# Designing a nanobody against 7,8-dihydroneopterin aldolase

The target is 7,8-dihydroneopterin aldolase from Bacteroidales.

Target sequence: MDCSNVFRICLSGLRFNSRIGVYEQERKVGNEYVVDVTVSYDAALFKEEDLSTSVSYADIYEEIKMEMHRERRLLESVALSISQRISGRWSFVDEIIVRIVKTAPPINGIVGDCGIEYFWKKS

Starting nanobody, numbered sequentially along the chain: QVQLQESGGGLVQPGGSLRLSCAASGDISNIFLMGWYRQSPGKQRELVATINRNGVPTHVYSVKGRFTISRENAKNAWYLQMNSLKPEDTGVYYCHADDYDGKESWGQGTQVTVSS

Predicted structure:
């Protein structure tokens, strides 16, 4: 079978004020972040009208919220933890993309946003 | 409440191997991530490796290919197999657990010394 069908659950534009950053003041007062997460799984696992064969975006959001609530120095640590929570909760998930963007970064001369993107694929 | 107990540290020559063990007890059902950290003299504690509930591991670049994290569910235990040890690996190694509620638990630490 050469066909491969995939469902992707997308959470886009999630806004948080989070205590993440290399500067101590950032961890005290926080920064605004935008988070996008994509969770992928084989569509062949889906059974119509059976919620247990899908991944709830509300449950994914709770995992993201928990990690964004934590104080961290590096966005890479946050993205890795979000991915580890998701892949540890749903064993049938085979790809996760986490993008975290700091809006209005405290870097002199920057007009725009800065961020990271983490890609995980089951081997 | 989760309690963690490390074992397996010691003195070893460069190129040697050690296997660290971490035994967990208490309310372990909510743990999503198990890890090992180390603290070298004069440095901050740093991540070494993690493994989640479904066996998805990570290793930092400096230990990739030399260290392997693993788990044994029947014993509520996690292991760090450390091969090809270098003097730079010297430090106190801490077992760490993270749960879905954001609670962290730490072991007391075990000394690893790599010296000729």
């Amino acid at each position: 079978m050469d066909c491969s069908n995939v469902f992707r659950i997308c959470l886009s534009g999630l806004r948080f004020n989070s205590r993440i950053g290399v500067y101590e003041q950032e961890r005290k007062v926080g920064n605004e972040y935008v988070v996008d997460v994509t969770v992928s799984y084989d569509a062949a696992l889906f059974k119509e009208e059976d919620l247990s064969t899908s991944v709830s975006y509300a449950d994914i959001y709770e995992e993201i919220k928990m990690e964004m609530h934590r104080e961290r120095r590096l966005l890479e640590s946050v993205a890795l933890s979000i991915s580890q929570r998701i892949s540890g909760r749903w064993s049938f998930v085979d790809e996760i993309i986490v993008r975290i963007v700091k809006t209005a970064p405290p870097i002199n001369g920057i007009v725009g946003d800065c961020g990271i993107e983490y890609f995980w694929k089951k081997s | 409440q989760v309690q963690l107990q490390e074992s397996g540290g010691g003195l070893v020559q460069p190129g040697g191997s050690l296997r660290l063990s971490c035994a967990a007890s208490g309310d372990i059902s909510n743990i999503f991530l198990m890890g090992w950290y180390r603290q070298s003299p004069g440095k901050q504690r740093e991540l070494v490796a993690t493994i989640n509930r479904n066996g998805v591991p990570t290793h930092v670049y400096s230990v990739k290919g030399r260290f392997t994290i693993s788990r044994e569910n029947a014993k509520n235990a996690w292991y760090l197999q450390m091969n090809s040890l270098k003097p730079e690996d010297t430090g106190v190694y801490y077992c760490h657990a993270d749960d879905y509620d954001g609670k962290e638990s730490w072991g007391q630490g075990t000394q690893v010394t790599v010296s000729s």

Every structure and binding outcome here comes from a computed prediction, and none from a measurement.

## Design 1

Please excuse the basic question, but what does mutating the binder's Phe32 to His and Asp98 to Tyr do to affinity for the target?

Prediction: It reduces affinity sharply.

In the parent sequence, the best design so far, Phe32 in CDR1 rests against target Gln84 and Arg85. Asp98 in CDR3 forms a salt bridge with target Arg70, close to the like-charged Glu67. The mutant cannot be placed reliably on the target. A more polar ring or the missing charge could be responsible, and neither mutation is kept.

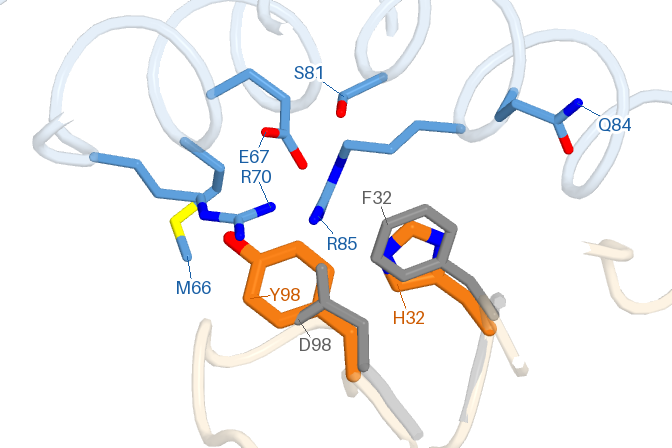
Phe32 to His and Asp98 to Tyr near target Glu67, Arg70, Gln84 and Arg85, with old side chains gray, new ones orange and target residues blue. Only one of the repeated predictions is pictured each time, with dashes for its possible hydrogen bonds; only those that persist from model to model count as bonds in the text.

## Design 2

Does mutating Pro57 to Ala and Thr58 to Ser give this binder better affinity than the parent sequence has?

Prediction: No, about equal affinity.

Both CDR2 residues lie at the fringe of the interface, Pro57 grazing target Gln84 and Thr58 grazing Leu80 and Gln84. Ala57 makes no lasting contact, and Ser58 only brushes Gln84. Trimming such light contacts apparently costs little. The parent sequence stays.

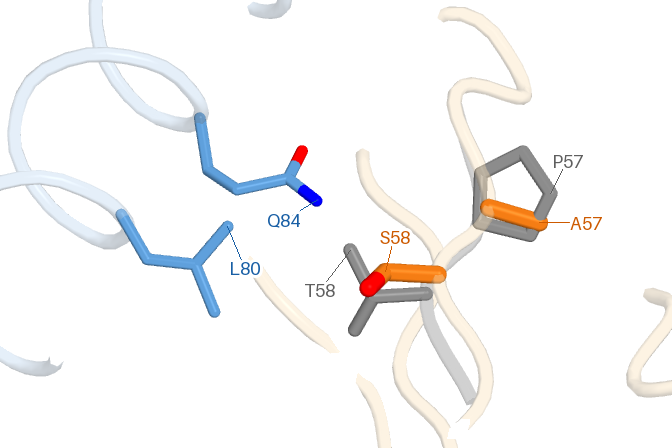
Pro57 to Ala and Thr58 to Ser, with target Leu80 and Gln84.

## Design 3

Would mutating Asn52 to Leu disrupt binding to the target?

Prediction: Yes, binding is severely disrupted.

Asn52 in CDR2 hydrogen-bonds to target Gln84 and Ser87, including the Gln84 backbone, and fits against Gln84 and Gly88. Leucine is similar in size, but its side chain cannot form hydrogen bonds, which probably explains why no convincing complex emerges. Asn52 is retained.

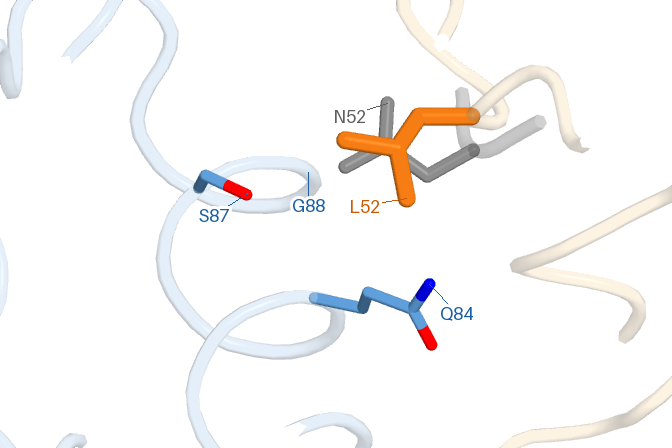
Asn52 to Leu, with target Gln84, Ser87 and Gly88.

## Design 4

Briefly: Tyr100 to Asp and binding?

Prediction: No appreciable effect.

Tyr100 in CDR3 lies against target Glu63 and Arg85, and its backbone hydrogen-bonds to Arg85. Aspartate gives up the packing but keeps that bond, while binder Thr50 gains a hydrogen bond to target Gln84. The ring seems dispensable here, or its loss is offset. The parent sequence is unchanged.

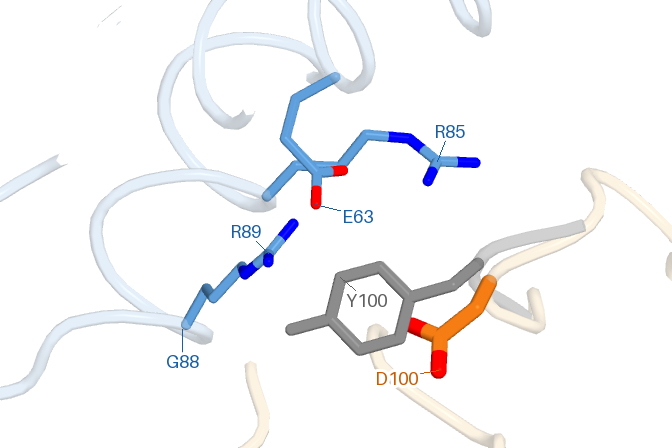
Tyr100 to Asp, with target Glu63, Arg85, Gly88 and Arg89.

## Design 5

How would you describe the impact of Val56 to Ser on binding?

Prediction: Negative, most likely.

Val56 in CDR2 leans on target Trp120, whereas serine only skims Trp120 and Gln84. Binder Asn52 also loses its bond to the Gln84 backbone. A branched, nonpolar side chain probably suits the indole ring better and may steady the loop, so valine stays.

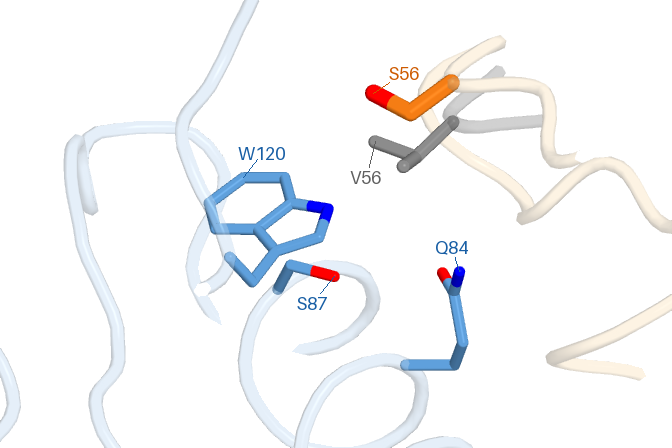
Val56 to Ser, with target Gln84, Ser87 and Trp120.

## Design 6

A basic question, but what does Gly102 to Arg do to affinity for the target?

Prediction: It raises affinity.

Gly102 in CDR3 hardly reaches target Met66 and Arg85. Arginine lies along target Met66 and Arg70 and hydrogen-bonds to the backbones of Met66 and His69. Carbonyl groups near the end of a helix are often free to accept hydrogen bonds, so a long donor plausibly suits this spot. Arg102 joins the parent sequence.

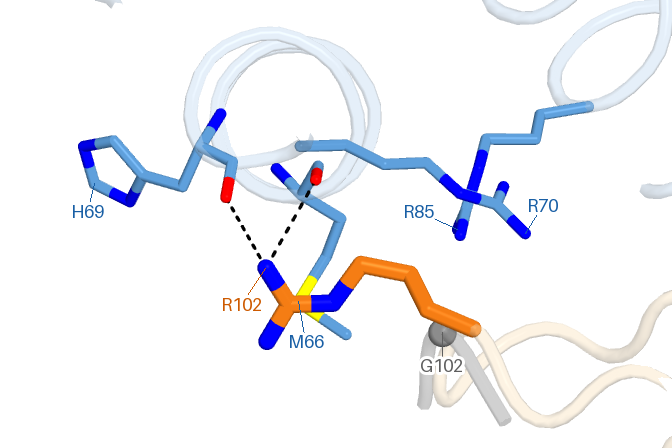
Gly102 to Arg, with target Met66, His69, Arg70 and Arg85.

## Design 7

Does mutating Leu33 to Thr and Glu104 to Asp give better affinity than the parent sequence has?

Prediction: No, much poorer affinity.

Leu33 in CDR1 presses on target Gln84, which threonine scarcely reaches. In CDR3, Asp104 preserves the salt bridge that Glu104 makes with target Arg70. Elsewhere, binder Thr50 gains a hydrogen bond to Gln84, and binder Tyr100 loses one to the backbone of target Gly88. The lost leucine packing is a reasonable suspect, but neither mutation is tested alone. Both are dropped.

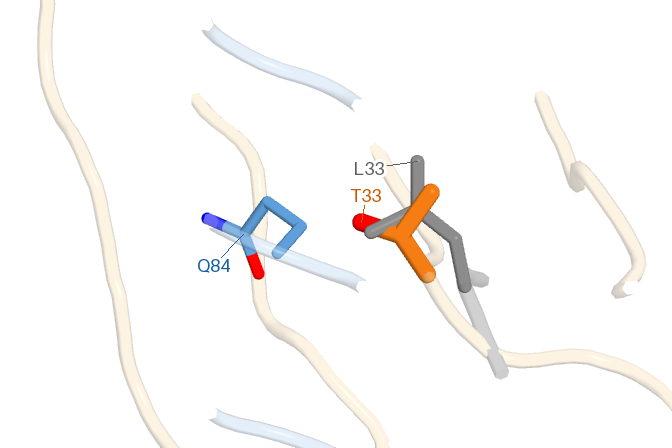
Leu33 to Thr, with target Gln84.

## Design 8

Would mutating Gly55 to Asp and Tyr100 to Trp disrupt binding to the target?

Prediction: No, it enhances binding.

Position 55 in CDR2 makes no persistent target contact before or after. In this parent sequence, Tyr100 contacts target Glu63 and Arg85 and hydrogen-bonds to the backbones of Arg85, Gly88 and Arg89. Tryptophan trades these for packing across Arg85, Gly88 and Arg89, keeping the bond from its own backbone to Arg85. Its broad ring may cover the helix better, though a contribution from Asp55 cannot be excluded. Both mutations are carried forward.

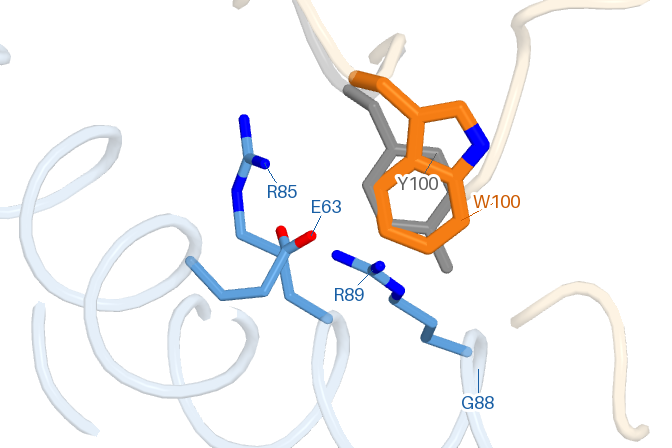
Tyr100 to Trp, with target Glu63, Arg85, Gly88 and Arg89.

## Design 9

Briefly: Asp101 to Gly and binding?

Prediction: It impairs binding badly.

Asp101 in CDR3 has only glancing contact with target Met66 and Arg85, yet the glycine variant finds no dependable binding position. Direct contacts do not explain so large a loss. Perhaps aspartate helps hold the loop in shape, and it stays.

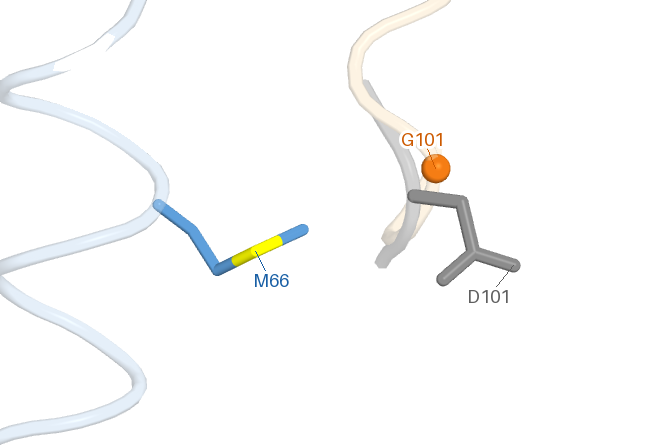
Asp101 to Gly, with target Met66.

## Design 10

How would you describe the impact of Asp101 to Val on binding?

Prediction: Strongly negative, most likely.

Again, slight contacts with target Met66 and Arg85 give way to an uncertain complex. Flexible glycine and branched valine both fare poorly, so added flexibility cannot be the whole explanation. Both remove the carboxylate, suggesting that its charge or hydrogen bonding matters. Asp101 remains.

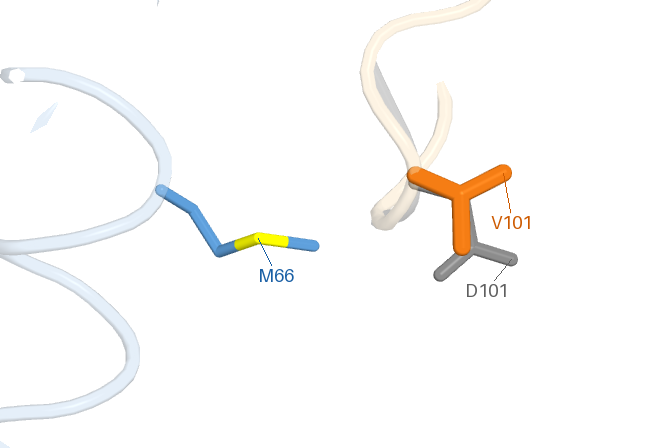
Asp101 to Val, laid onto the parent sequence's pose, with target Met66.

## Design 11

Forgive another basic question, but what does mutating Asn52 to Ser and Arg102 to Glu do to affinity?

Prediction: It reduces affinity greatly.

Asn52 bonds to target Gln84 and Ser87, and Arg102 to the backbones of target Met66 and His69. With both replaced, the binder has no trustworthy placement. Serine may be too short, and a charged glutamate cannot donate hydrogen bonds to carbonyls, but their effects cannot be separated. Neither is kept.

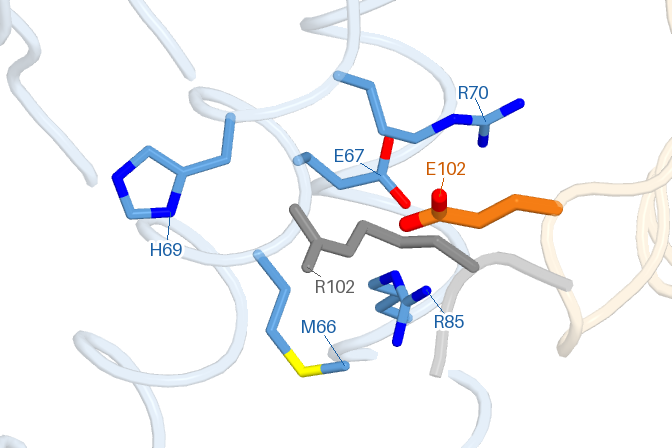
Arg102 to Glu, with target Met66, Glu67, His69, Arg70 and Arg85.

## Design 12

Does Val56 to Ser, now alongside Asp55, Trp100 and Arg102, give this binder better affinity than the parent sequence has?

Prediction: No, poorer affinity.

Here Val56 sits against target Trp120 and bonds through its backbone to target Gln84. Serine loses that bond but still contacts Trp120 and even hydrogen-bonds to it. Meanwhile, binder Asn52 loses a hydrogen bond to Gln84 and its packing against Gln84 and Gly88. As in design 5, serine accompanies a disturbed Asn52, suggesting that valine supports this part of CDR2. Val56 stays.

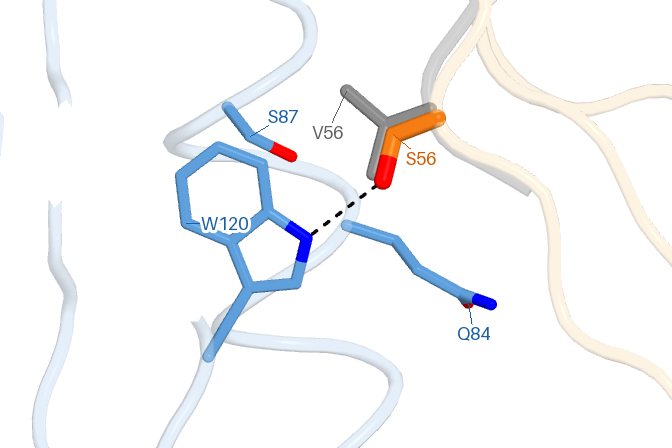
Val56 to Ser, with target Gln84, Ser87 and Trp120.

## Design 13

Would mutating Asn52 to Gln disrupt binding to the target?

Prediction: Yes, binding is heavily disrupted.

Glutamine keeps the amide and adds just one methylene. Even so, the network with target Gln84, Ser87 and Gly88 gives way to a complex that cannot be modelled with confidence. Taken with the leucine result, this suggests that the site needs both asparagine's polarity and its length. The mutation is discarded.

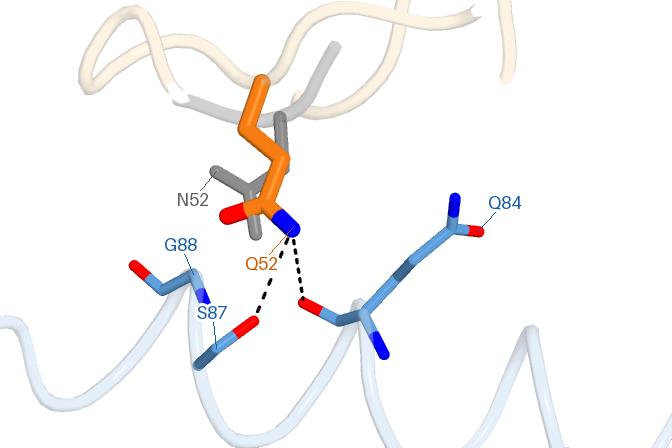
Asn52 to Gln, with target Gln84, Ser87 and Gly88.

## Design 14

Briefly: Asp98 to Glu and binding?

Prediction: It impairs binding.

Either acid forms the salt bridge with target Arg70 and sits near target Glu67. The differences appear in CDR2, where binder Asn52 and Thr58 each lose a hydrogen bond to target Gln84, and Asn52 no longer packs against it. The longer side chain may preserve its bridge by nudging the binder out of position. Asp98 is retained.

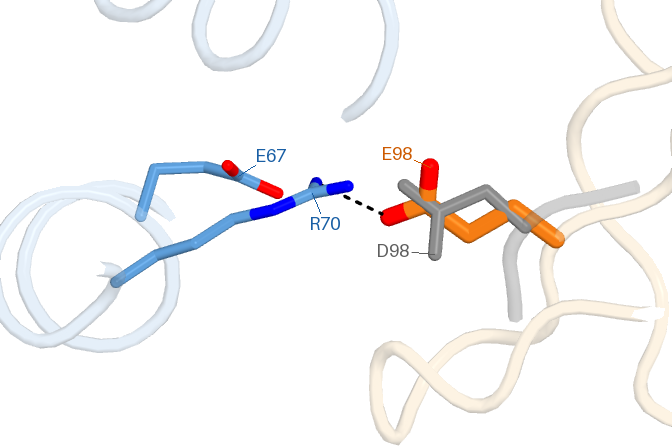
Asp98 to Glu, with target Glu67 and Arg70.

## Design 15

How would you describe the impact of Thr58 to Asn on binding?

Prediction: Negligible, most likely.

In the current parent sequence, Thr58 rests on target Leu80 and hydrogen-bonds to target Gln84. Asparagine keeps the Leu80 contact and loses the bond, which therefore seems to contribute little. The mutation is not adopted.

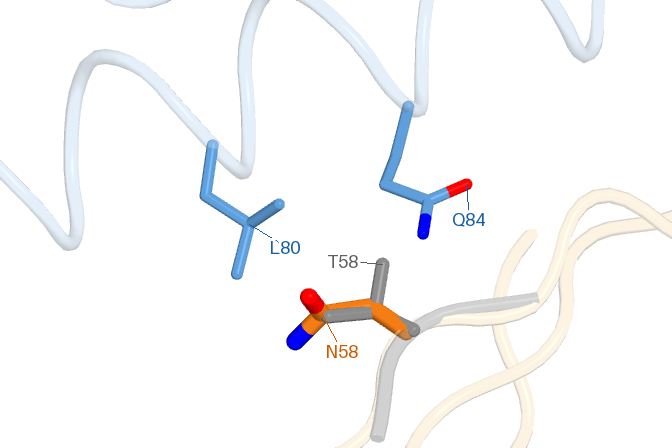
Thr58 to Asn, with target Leu80 and Gln84.

## Design 16

A simple question: what does mutating Asp98 to Ser and Asp99 to Asn do to affinity?

Prediction: It reduces affinity steeply.

These mutations remove two negative charges from CDR3. Asp98 pairs with target Arg70, while Asp99 only brushes target Arg85, and the mutant has no reliable docking position. Losing the salt bridge is a plausible cause, consistent with design 1, but both designs carry a second mutation. The aspartates stay.

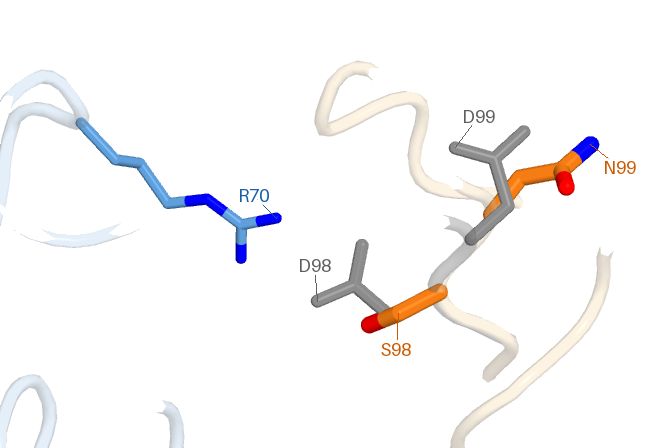
Asp98 to Ser and Asp99 to Asn, laid onto the parent sequence's pose, with target Arg70.

## Design 17

Does Thr58 to Phe give this binder better affinity than the parent sequence has?

Prediction: Yes, better affinity.

Phenylalanine keeps threonine's contact with target Leu80 and gives up the hydrogen bond to target Gln84. Binder Asn52 also stops packing against Gln84. These contacts alone do not explain the gain, but a large nonpolar ring may bury Leu80 more effectively than threonine, serine or asparagine can. Phe58 is kept.

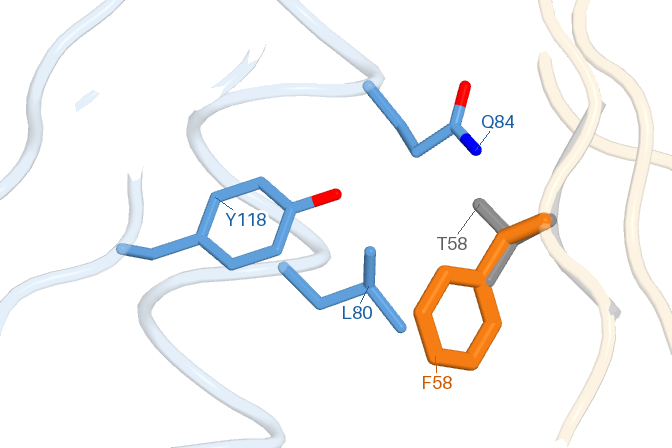
Thr58 to Phe, with target Leu80, Gln84 and Tyr118.

## The final design

Design 17 is the best overall, combining Gly55 to Asp, Thr58 to Phe, Tyr100 to Trp and Gly102 to Arg. It is predicted to bind far better than the starting nanobody, and its interface is modelled with confidence.

Final sequence: QVQLQESGGGLVQPGGSLRLSCAASGDISNIFLMGWYRQSPGKQRELVATINRNDVPFHVYSVKGRFTISRENAKNAWYLQMNSLKPEDTGVYYCHADDWDRKESWGQGTQVTVSS

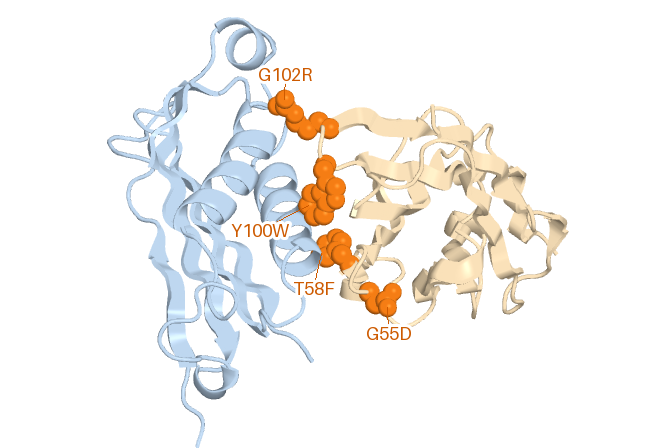
The whole final complex, with the target pale blue, the binder pale orange and side chains that differ from the start as orange spheres.

## What does this target want from a binder?

The predictions favor a precise polar fit at target Gln84, Ser87 and Gly88, supplied by binder Asn52. Around it they favor nonpolar side chains: Val56 against target Trp120 and Phe58 against target Leu80. Binder Phe32 and Leu33 cover Gln84 and seem worth keeping, though each is changed only in a pair. Binder Asn54 bonds to the Ser87 and Gly88 backbones, but its importance is untested.

In CDR3, they favor Arg102 reaching the backbones of target Met66 and His69, and the acids Asp98 and Glu104 beside target Arg70. Position 100 keeps its backbone bond to target Arg85 with each side chain tried, and tryptophan, introduced with Asp55, is the preferred choice.

The predictions argue against replacing Asn52, putting serine at 56, lengthening Asp98 and probably neutralizing it. They also favor leaving Asp101 in place, however little of the target it touches.